# Reshaping a minibinder for a nucleotidyltransferase domain

The starting design is a 64-residue minibinder whose three helices lie against a mostly helical surface of its target, a polymerase beta nucleotidyltransferase domain-containing protein from the Microgenomates group. All structures and outcomes here are computed predictions, not measurements.

Target sequence, possibly one domain of the protein: MNLEDIRKKHNLSLILMHGSRVSGKTHPKSDTDIAVMQKDGSRKIDLLGLYGNFAKIFKTSSVDIVNLTHANPLLLFTVARKSKLLAGSQKDYNKFKLLAFHRYSDYQPYLKMEAEFVRERIAAYAQS

Starting binder: MTPEERLEALFREVARSPMTAENARRWADEALDIEVQMPDPDKADQAFLLAFYLYQQQKEAEAQ

Backbone model:
């Protein structure tokens, strides 16, 4: 069973890699950090089944699964900012990032600092 | 065009074009596409942050 088969079996829109494996720096005992998004958040998710499937695919028992479907805004934004698409469409991945933008924009004043950095860089081009 | 060149061009276009909800939406989509293809992680992060900034600009423009 591949990742797309797992995604469809569990009615997920996305399976993502995040955490230390996305940064490219791993230790032998580092967790394999997987994030999933449900197509239908009203359904129960079989986390034990998913864990068994992922442990087999990645050949490790050090798998951690987070369900993004009802995650808090900080977790959504963190995964959106630093993740890789393992299964699901690019369209659904972009929808997830836009959802993360929406949830996070009402959450933290430090979002204004990130916007200021981009605004300053845009201003540099406008002066040329 | 490389993803790096696309990102540079997008920053330039944003700086020199009107900030409208339609433009901000289109530019945010482009920034996310660039991010996915970007080999350099620091530049990928810049593309991500540009997309977020443009999303906020879109929302501000729609609220007026």
């Amino acid at each position: 069973m591949n990742l797309e088969d797992i995604r469809k079996k569990h009615n997920l829109s996305l399976i993502l890699m995040h955490g230390s494996r996305v940064s490219g720096k791993t230790h032998p005992k580092s967790d394999t950090d997987i994030a999933v998004m449900q197509k239908d958040g009203s359904r129960k998710i079989d986390l034990l089944g998913l864990y068994g499937n992922f442990a087999k695919i990645f050949k490790t028992s050090s798998v951690d699964i987070v369900n993004l479907t009802h995650a808090n805004p900080l977790l959504l934004f963190t995964v959106a900012r630093k993740s890789k698409l393992l299964a699901g469409s690019q369209k659904d991945y972009n929808k997830f990032k836009l959802l993360a933008f929406h949830r996070y924009s009402d959450y933290q004043p430090y979002l204004k600092m990130e916007a200021e950095f981009v605004r300053e860089r845009i201003a540099a081009y406008a002066q040329s | 065009m490389t993803p790096e060149e696309r990102l540079e061009a997008l920053f330039r276009e944003v700086a020199r074009s009107p900030m409208t909800a339609e433009n901000a939406r289109r530019w945010a989509d482009e920034a996310l596409d660039i991010e996915v293809q970007m080999p350099d992680p620091d530049k990928a992060d810049q593309a991500f942050l540009l997309a977020f900034y443009l999303y906020q600009q879109q929302k501000e423009a729609e609220a007026q």

The binder's helix 1 rests on target Ile122 and Tyr125, while helix 2 sits by target Asn94 and Lys97. Helix 3 surrounds target Phe101 with Phe48, Ala51, Phe52 and Tyr55. Each step makes replacements in the working design, meaning the best one so far.

## Step 1: E35Q

E35Q is predicted to strengthen binding to the target. On helix 2, Glu35 forms a salt bridge with target Lys97. Gln35 still hydrogen-bonds to that lysine and also reaches the backbone of target Ala80 and Arg81. Its amide can donate hydrogen bonds, which a carboxylate cannot, and that probably outweighs the lost charge. E35Q is carried forward.

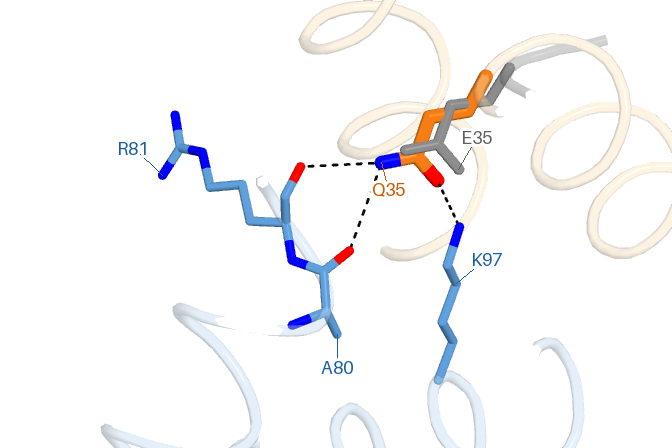
E35Q, with the old side chain in gray, the new in orange, and target Ala80, Arg81 and Lys97 in blue. Each close-up shows one of several predicted models, with close polar atoms joined by dashes; some don't hold up in repeat predictions, and the text doesn't count them.

## Step 2: E8F/A51G

The binder with E8F/A51G should bind the target less avidly than the working design. On helix 1, Phe8 still touches target Tyr125 but lacks the glutamate's hydrogen bond, and binder Arg12 and Ala15 leave that ring. Gly51 only grazes target Phe101, where alanine sat snugly, and may loosen helix 3. Either replacement could be responsible, and neither stays.

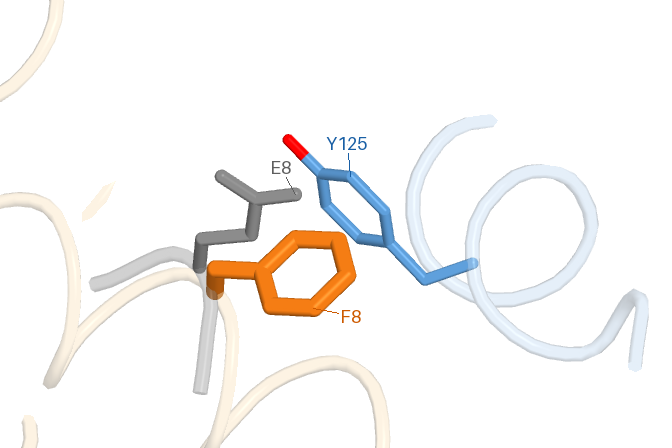
E8F beside target Tyr125.

## Step 3: Q35S/F48K

For Q35S/F48K, predicted binding is far lower, and no reliable bound arrangement emerges. Serine is probably too short for Gln35's hydrogen bonds, while lysine puts a charge where Phe48 nestles among target Phe77, Ala80, Arg81 and Phe101. Both are dropped.

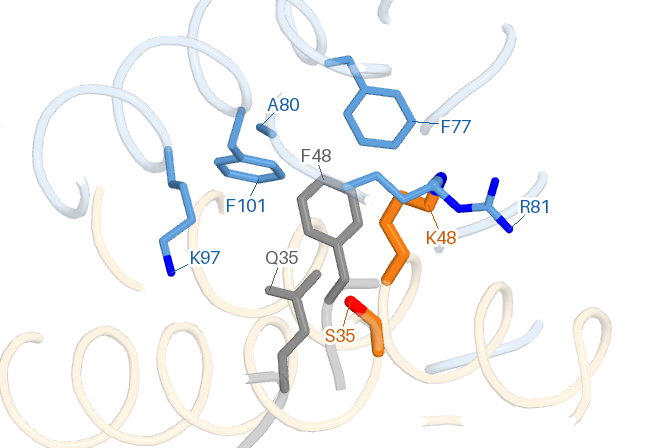
Q35S/F48K with target Phe77, Ala80, Arg81, Lys97 and Phe101.

## Step 4: F11Y/Q56H

In terms of predicted binding, F11Y/Q56H is a large improvement over the working design. Tyr11 on helix 1 keeps the phenylalanine's packing against target Arg121, Ile122 and Tyr125. On helix 3, Gln56 has no lasting partner, whereas His56 hydrogen-bonds to target Ser105 and leans on target Tyr110.

Binder Asp33, Leu50 and Phe52 also pick up target Asn94, Ile122 and Tyr110 respectively, though some packing is lost elsewhere. Histidine offers the more visible explanation, but the credit cannot be divided. Both replacements join the working design.

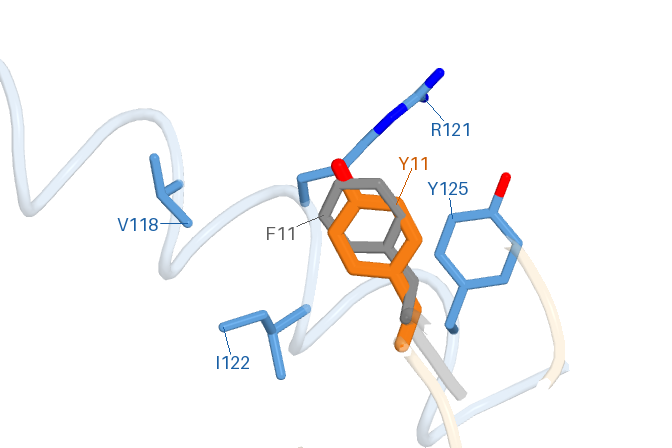
F11Y with target Val118, Arg121, Ile122 and Tyr125.

## Step 5: Y55L

It would seem that Y55L leaves predicted affinity far lower. Tyr55 on helix 3 lies against target Phe101 and His102 and hydrogen-bonds to the latter. With leucine, the binder cannot be placed with confidence, suggesting that a smaller hydrophobic group is no substitute for the ring and its hydroxyl. Tyr55 stays.

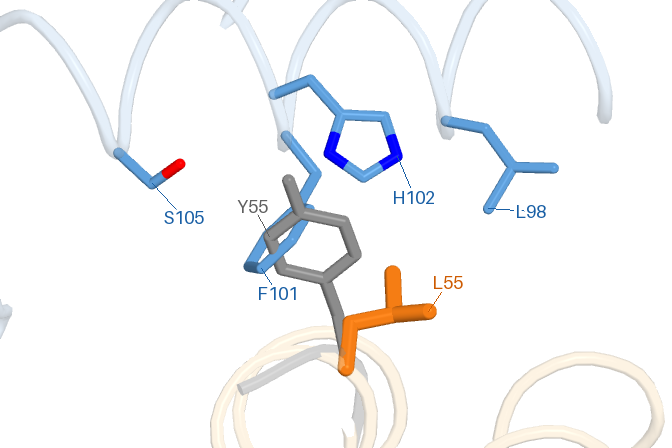
Y55L with target Leu98, Phe101, His102 and Ser105.

## Step 6: F52L

F52L is predicted to weaken binding greatly. Binder Phe52 sits in an aromatic cluster of target Phe77, Phe101, Tyr104 and Tyr110. The leucine variant yields no convincing complex, perhaps because it cannot fill that space as a broad, flat ring does. Phe52 remains.

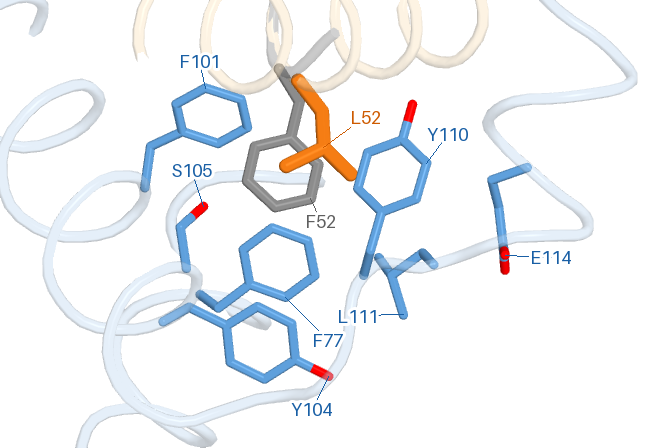
F52L amid target residues including Phe77, Phe101, Tyr104 and Tyr110.

## Step 7: Q46W/Y55V

The binder with Q46W/Y55V is expected to bind far less avidly than the working design. Early in helix 3, Trp46 trades glutamine's hydrogen bond to target Arg121 for packing on target Phe117 and Arg121. Val55 still touches target Phe101 but loses His102, and binder Phe52 and Tyr53 leave target Tyr110. Given Y55L, removing the tyrosine is a plausible cause, though tryptophan may contribute. Neither is kept.

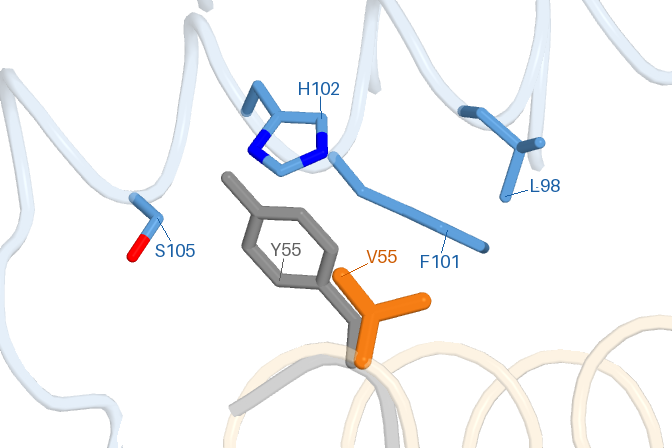
Y55V with target Leu98, Phe101, His102 and Ser105.

## Step 8: L32Y

For L32Y, computed binding is much lower. Leu32 on helix 2 fits among target Asn94, Lys97, Leu98 and Phe101. Tyrosine leaves the binder's position uncertain, possibly because its long, rigid ring overfills the space, and is discarded.

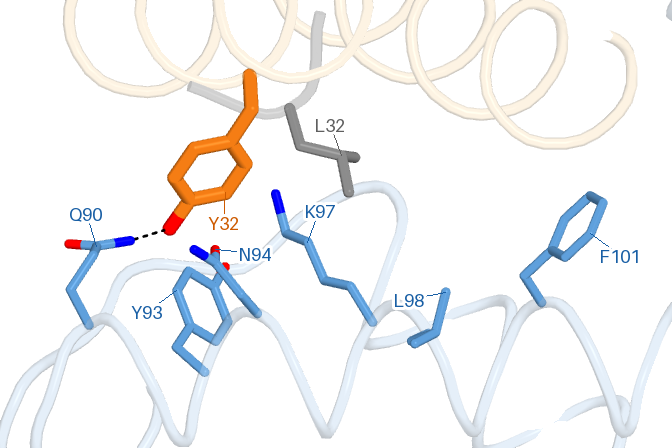
L32Y with target Gln90, Tyr93, Asn94, Lys97, Leu98 and Phe101.

## Step 9: L32V

In terms of predicted binding, L32V is a major setback for the working design. Again there is no dependable placement. Valine may fall short of the target residues that leucine reaches, and it suits helices less well. With larger and smaller side chains both faring poorly, shape appears to matter here. Leu32 stays.

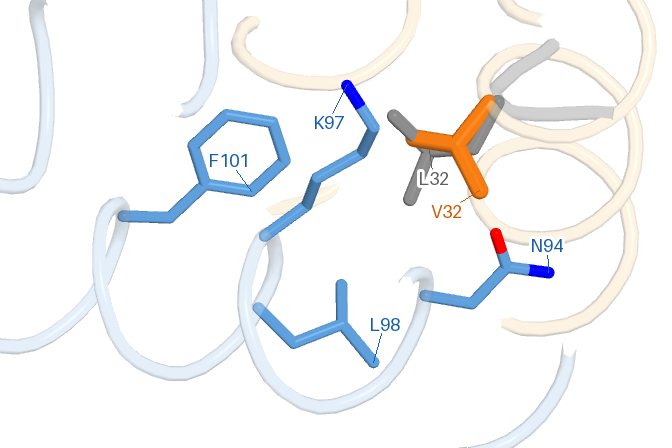
L32V with target Asn94, Lys97, Leu98 and Phe101.

## Step 10: R12P

It would seem that R12P leaves modelled affinity lower. Pro12 touches target Tyr125 as arginine does, and binder Glu8 gains a hydrogen bond there. However, binder Asp33 and Leu50 lose target Asn94 and Ile122. Proline lacks a backbone amide hydrogen and may distort helix 1, with effects farther away. Arg12 is retained.

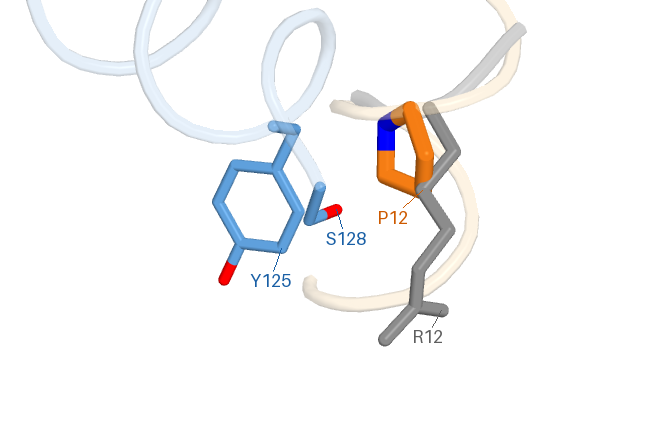
R12P with target Tyr125 and Ser128.

## Step 11: D29Q

D29Q strengthens predicted binding to the target. Both side chains on helix 2 merely brush target Asn94 and Leu98, so the contacts do not explain the gain. Glutamine's greater preference for helices is one possibility. D29Q enters the working design.

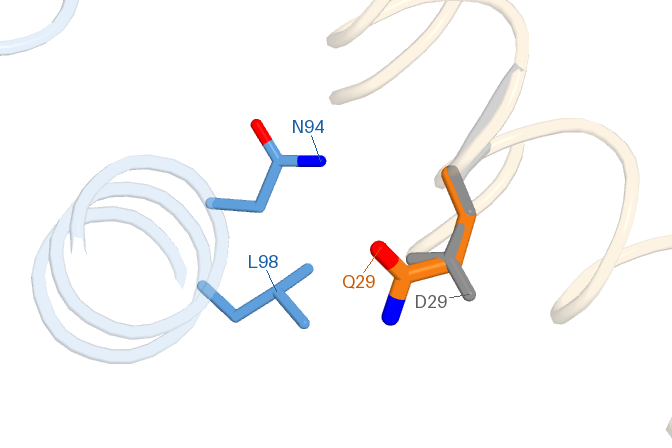
D29Q with target Asn94 and Leu98.

## Step 12: A51K

The binder with A51K is expected to bind much less avidly than the working design. Ala51 presses its methyl group against target Phe101, probably leaving little room for a long, charged side chain. No credible complex results, and alanine stays.

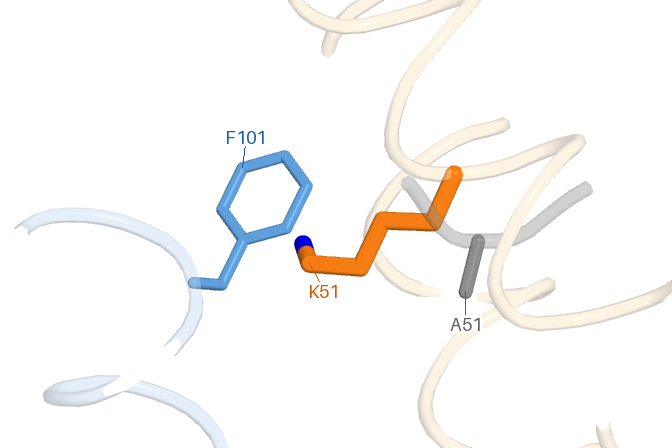
A51K beside target Phe101.

## Step 13: L50I/Y53M

For L50I/Y53M, predicted binding is far lower. On helix 3, Ile50 keeps leucine's contact with target Ile122 and adds Tyr125. Binder Tyr53 spans target Tyr110, Ala115, Val118, Arg119 and Ile122, whereas Met53 meets target Met113, Val118 and Arg121. The binder shifts, gaining backbone hydrogen bonds to target Arg119 but pulling its Glu8 and Arg12 off target Tyr125. The Tyr53 ring may help set the orientation, though the two effects cannot be separated. Both are dropped.

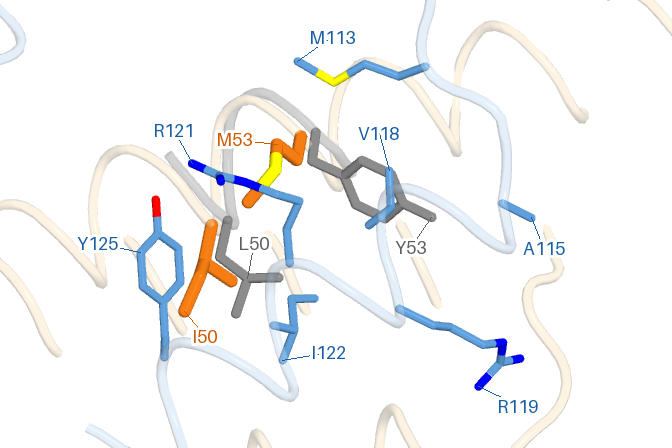
L50I/Y53M with target Met113, Ala115, Val118, Arg119, Arg121, Ile122 and Tyr125.

## Step 14: F48Y/F52V

In terms of computed binding, F48Y/F52V falls far behind the working design, with no trustworthy arrangement. Both binder phenylalanines contact target Phe77 and Phe101. Tyr48 may bury a hydroxyl without a partner, and Val52 removes a ring that already looks important. Neither is adopted, although F48Y alone remains untested.

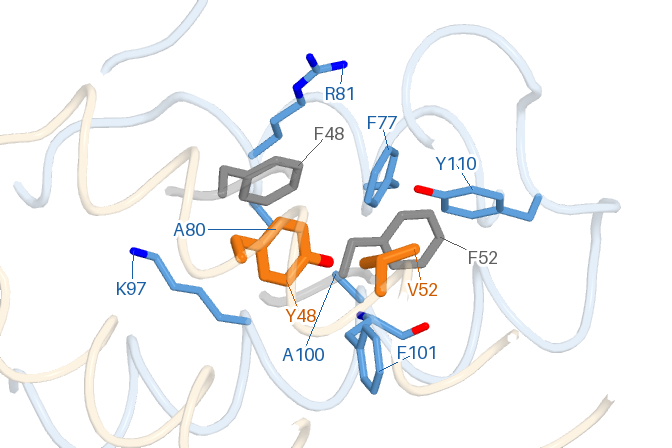
F48Y/F52V amid target residues including Phe77, Ala80, Arg81, Phe101 and Tyr110.

## Step 15: Q46E/H56L

It would seem that Q46E/H56L leaves predicted affinity much lower. Binder Glu46 turns glutamine's contact with target Arg121 into a salt bridge and touches target Phe117. Leu56 still rests on target Tyr110 but lacks histidine's hydrogen bond to target Ser105, and binder Tyr53 loses Tyr110. This hints that the hydrogen bond matters, without clearing Q46E. The pair is set aside.

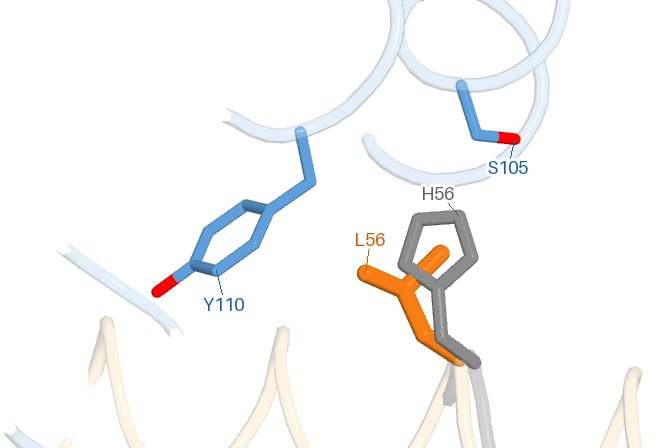
H56L with target Ser105 and Tyr110.

## Step 16: Q29K

Q29K leaves predicted binding about unchanged. Like glutamine, Lys29 only skims target Asn94 and Leu98. Elsewhere, binder Gln35 gains a hydrogen bond to the target's backbone while binder Arg16 loses one. Lysine also suits helices better than aspartate, which fits the idea that this position mainly supports the fold. Gln29 stays.

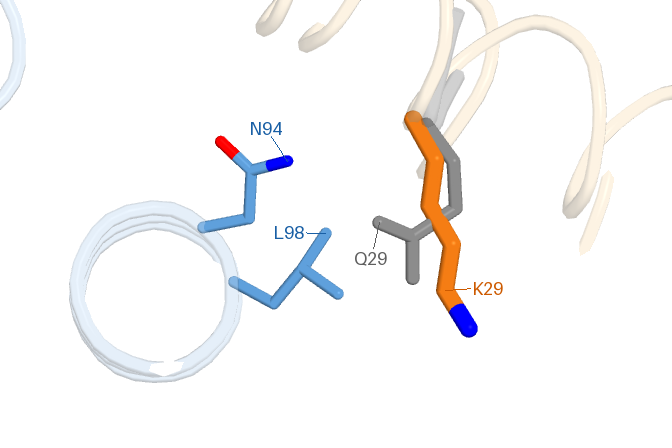
Q29K with target Asn94 and Leu98.

## Step 17: R12Q/D45K

The binder with R12Q/D45K is predicted to bind far less avidly than the working design, and its placement is unresolved. Binder Arg12 rests on target Tyr125, and Asp45 on helix 3 forms a salt bridge with target Arg81. Lysine could turn that attraction into repulsion, though R12Q may share the blame. Neither is kept.

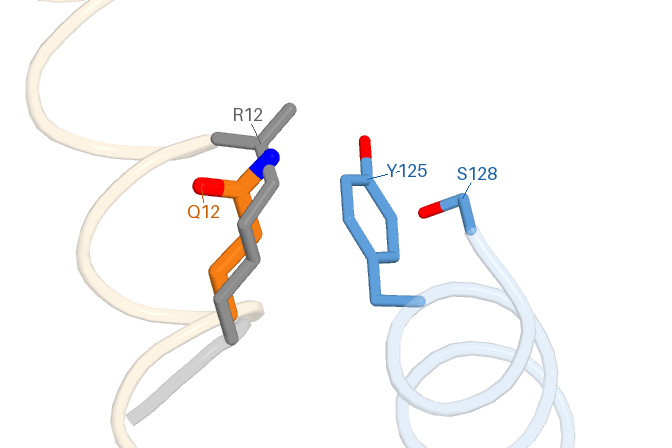
R12Q with target Tyr125 and Ser128.

## Step 18: F48V

For F48V, modelled binding is far lower. Val48 still reaches target Arg81 and Phe101 but no longer Phe77 or Ala80. Binder Gln35 rearranges its hydrogen bonds, apparently without making up for the missing ring. Phe48 remains.

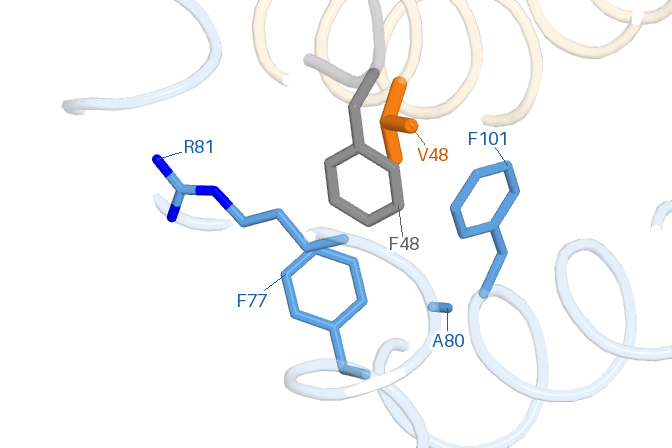
F48V with target Phe77, Ala80, Arg81 and Phe101.

## Step 19: F52I

In terms of predicted binding, F52I is a large loss relative to the working design. Like leucine, isoleucine gives no well-defined complex. The pocket of target Phe77, Phe101, Tyr104 and Tyr110 seems to need the size and flatness of a ring, so Phe52 stays.

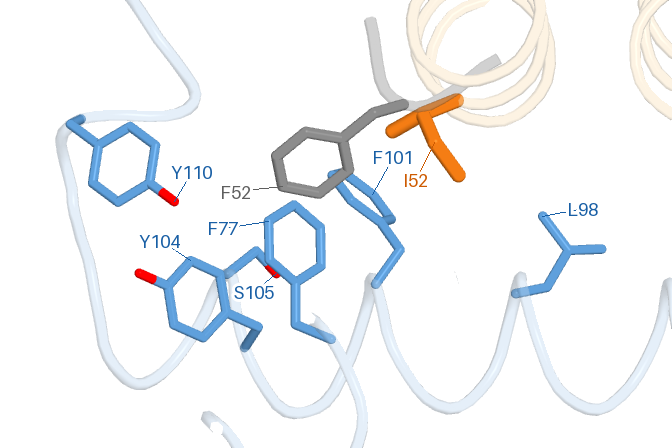
F52I amid target residues including Phe77, Phe101, Tyr104 and Tyr110.

## The final design: F11Y/D29Q/E35Q/Q56H

The best design is the one reached in step 11. It is predicted to bind far better than the start, with a confidently modelled interface.

Final binder: MTPEERLEALYREVARSPMTAENARRWAQEALDIQVQMPDPDKADQAFLLAFYLYHQQKEAEAQ

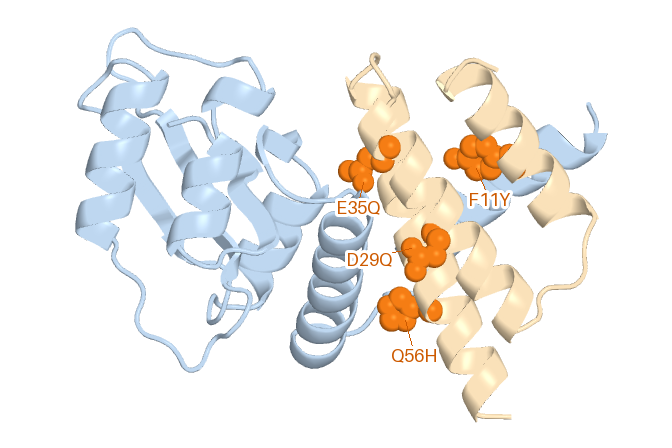
The final complex, with the target in pale blue, the binder in pale orange and the side chains of F11Y/D29Q/E35Q/Q56H as orange spheres.

## What this target wants from a binder

The predictions favor an aromatic face on helix 3, with Phe48, Phe52 and Tyr55 enclosing target Phe101, completed by a small Ala51 and a closely fitting Leu32 from helix 2. Binder Tyr53 probably helps anchor the neighboring patch around target Val118 and Ile122.

Around that core, they favor matched polar groups: glutamine at binder position 35 for the target's backbone and Lys97, and probably an acid at 45 facing target Arg81. Binder His56, by target Ser105 and Tyr110, and binder Tyr11, by target Tyr125, are supported as a pair. Binder position 29 accepts glutamine or lysine about equally.

They argue against swapping the core rings for aliphatic side chains, resizing Leu32, placing lysine against target Phe101 or putting proline within helix 1.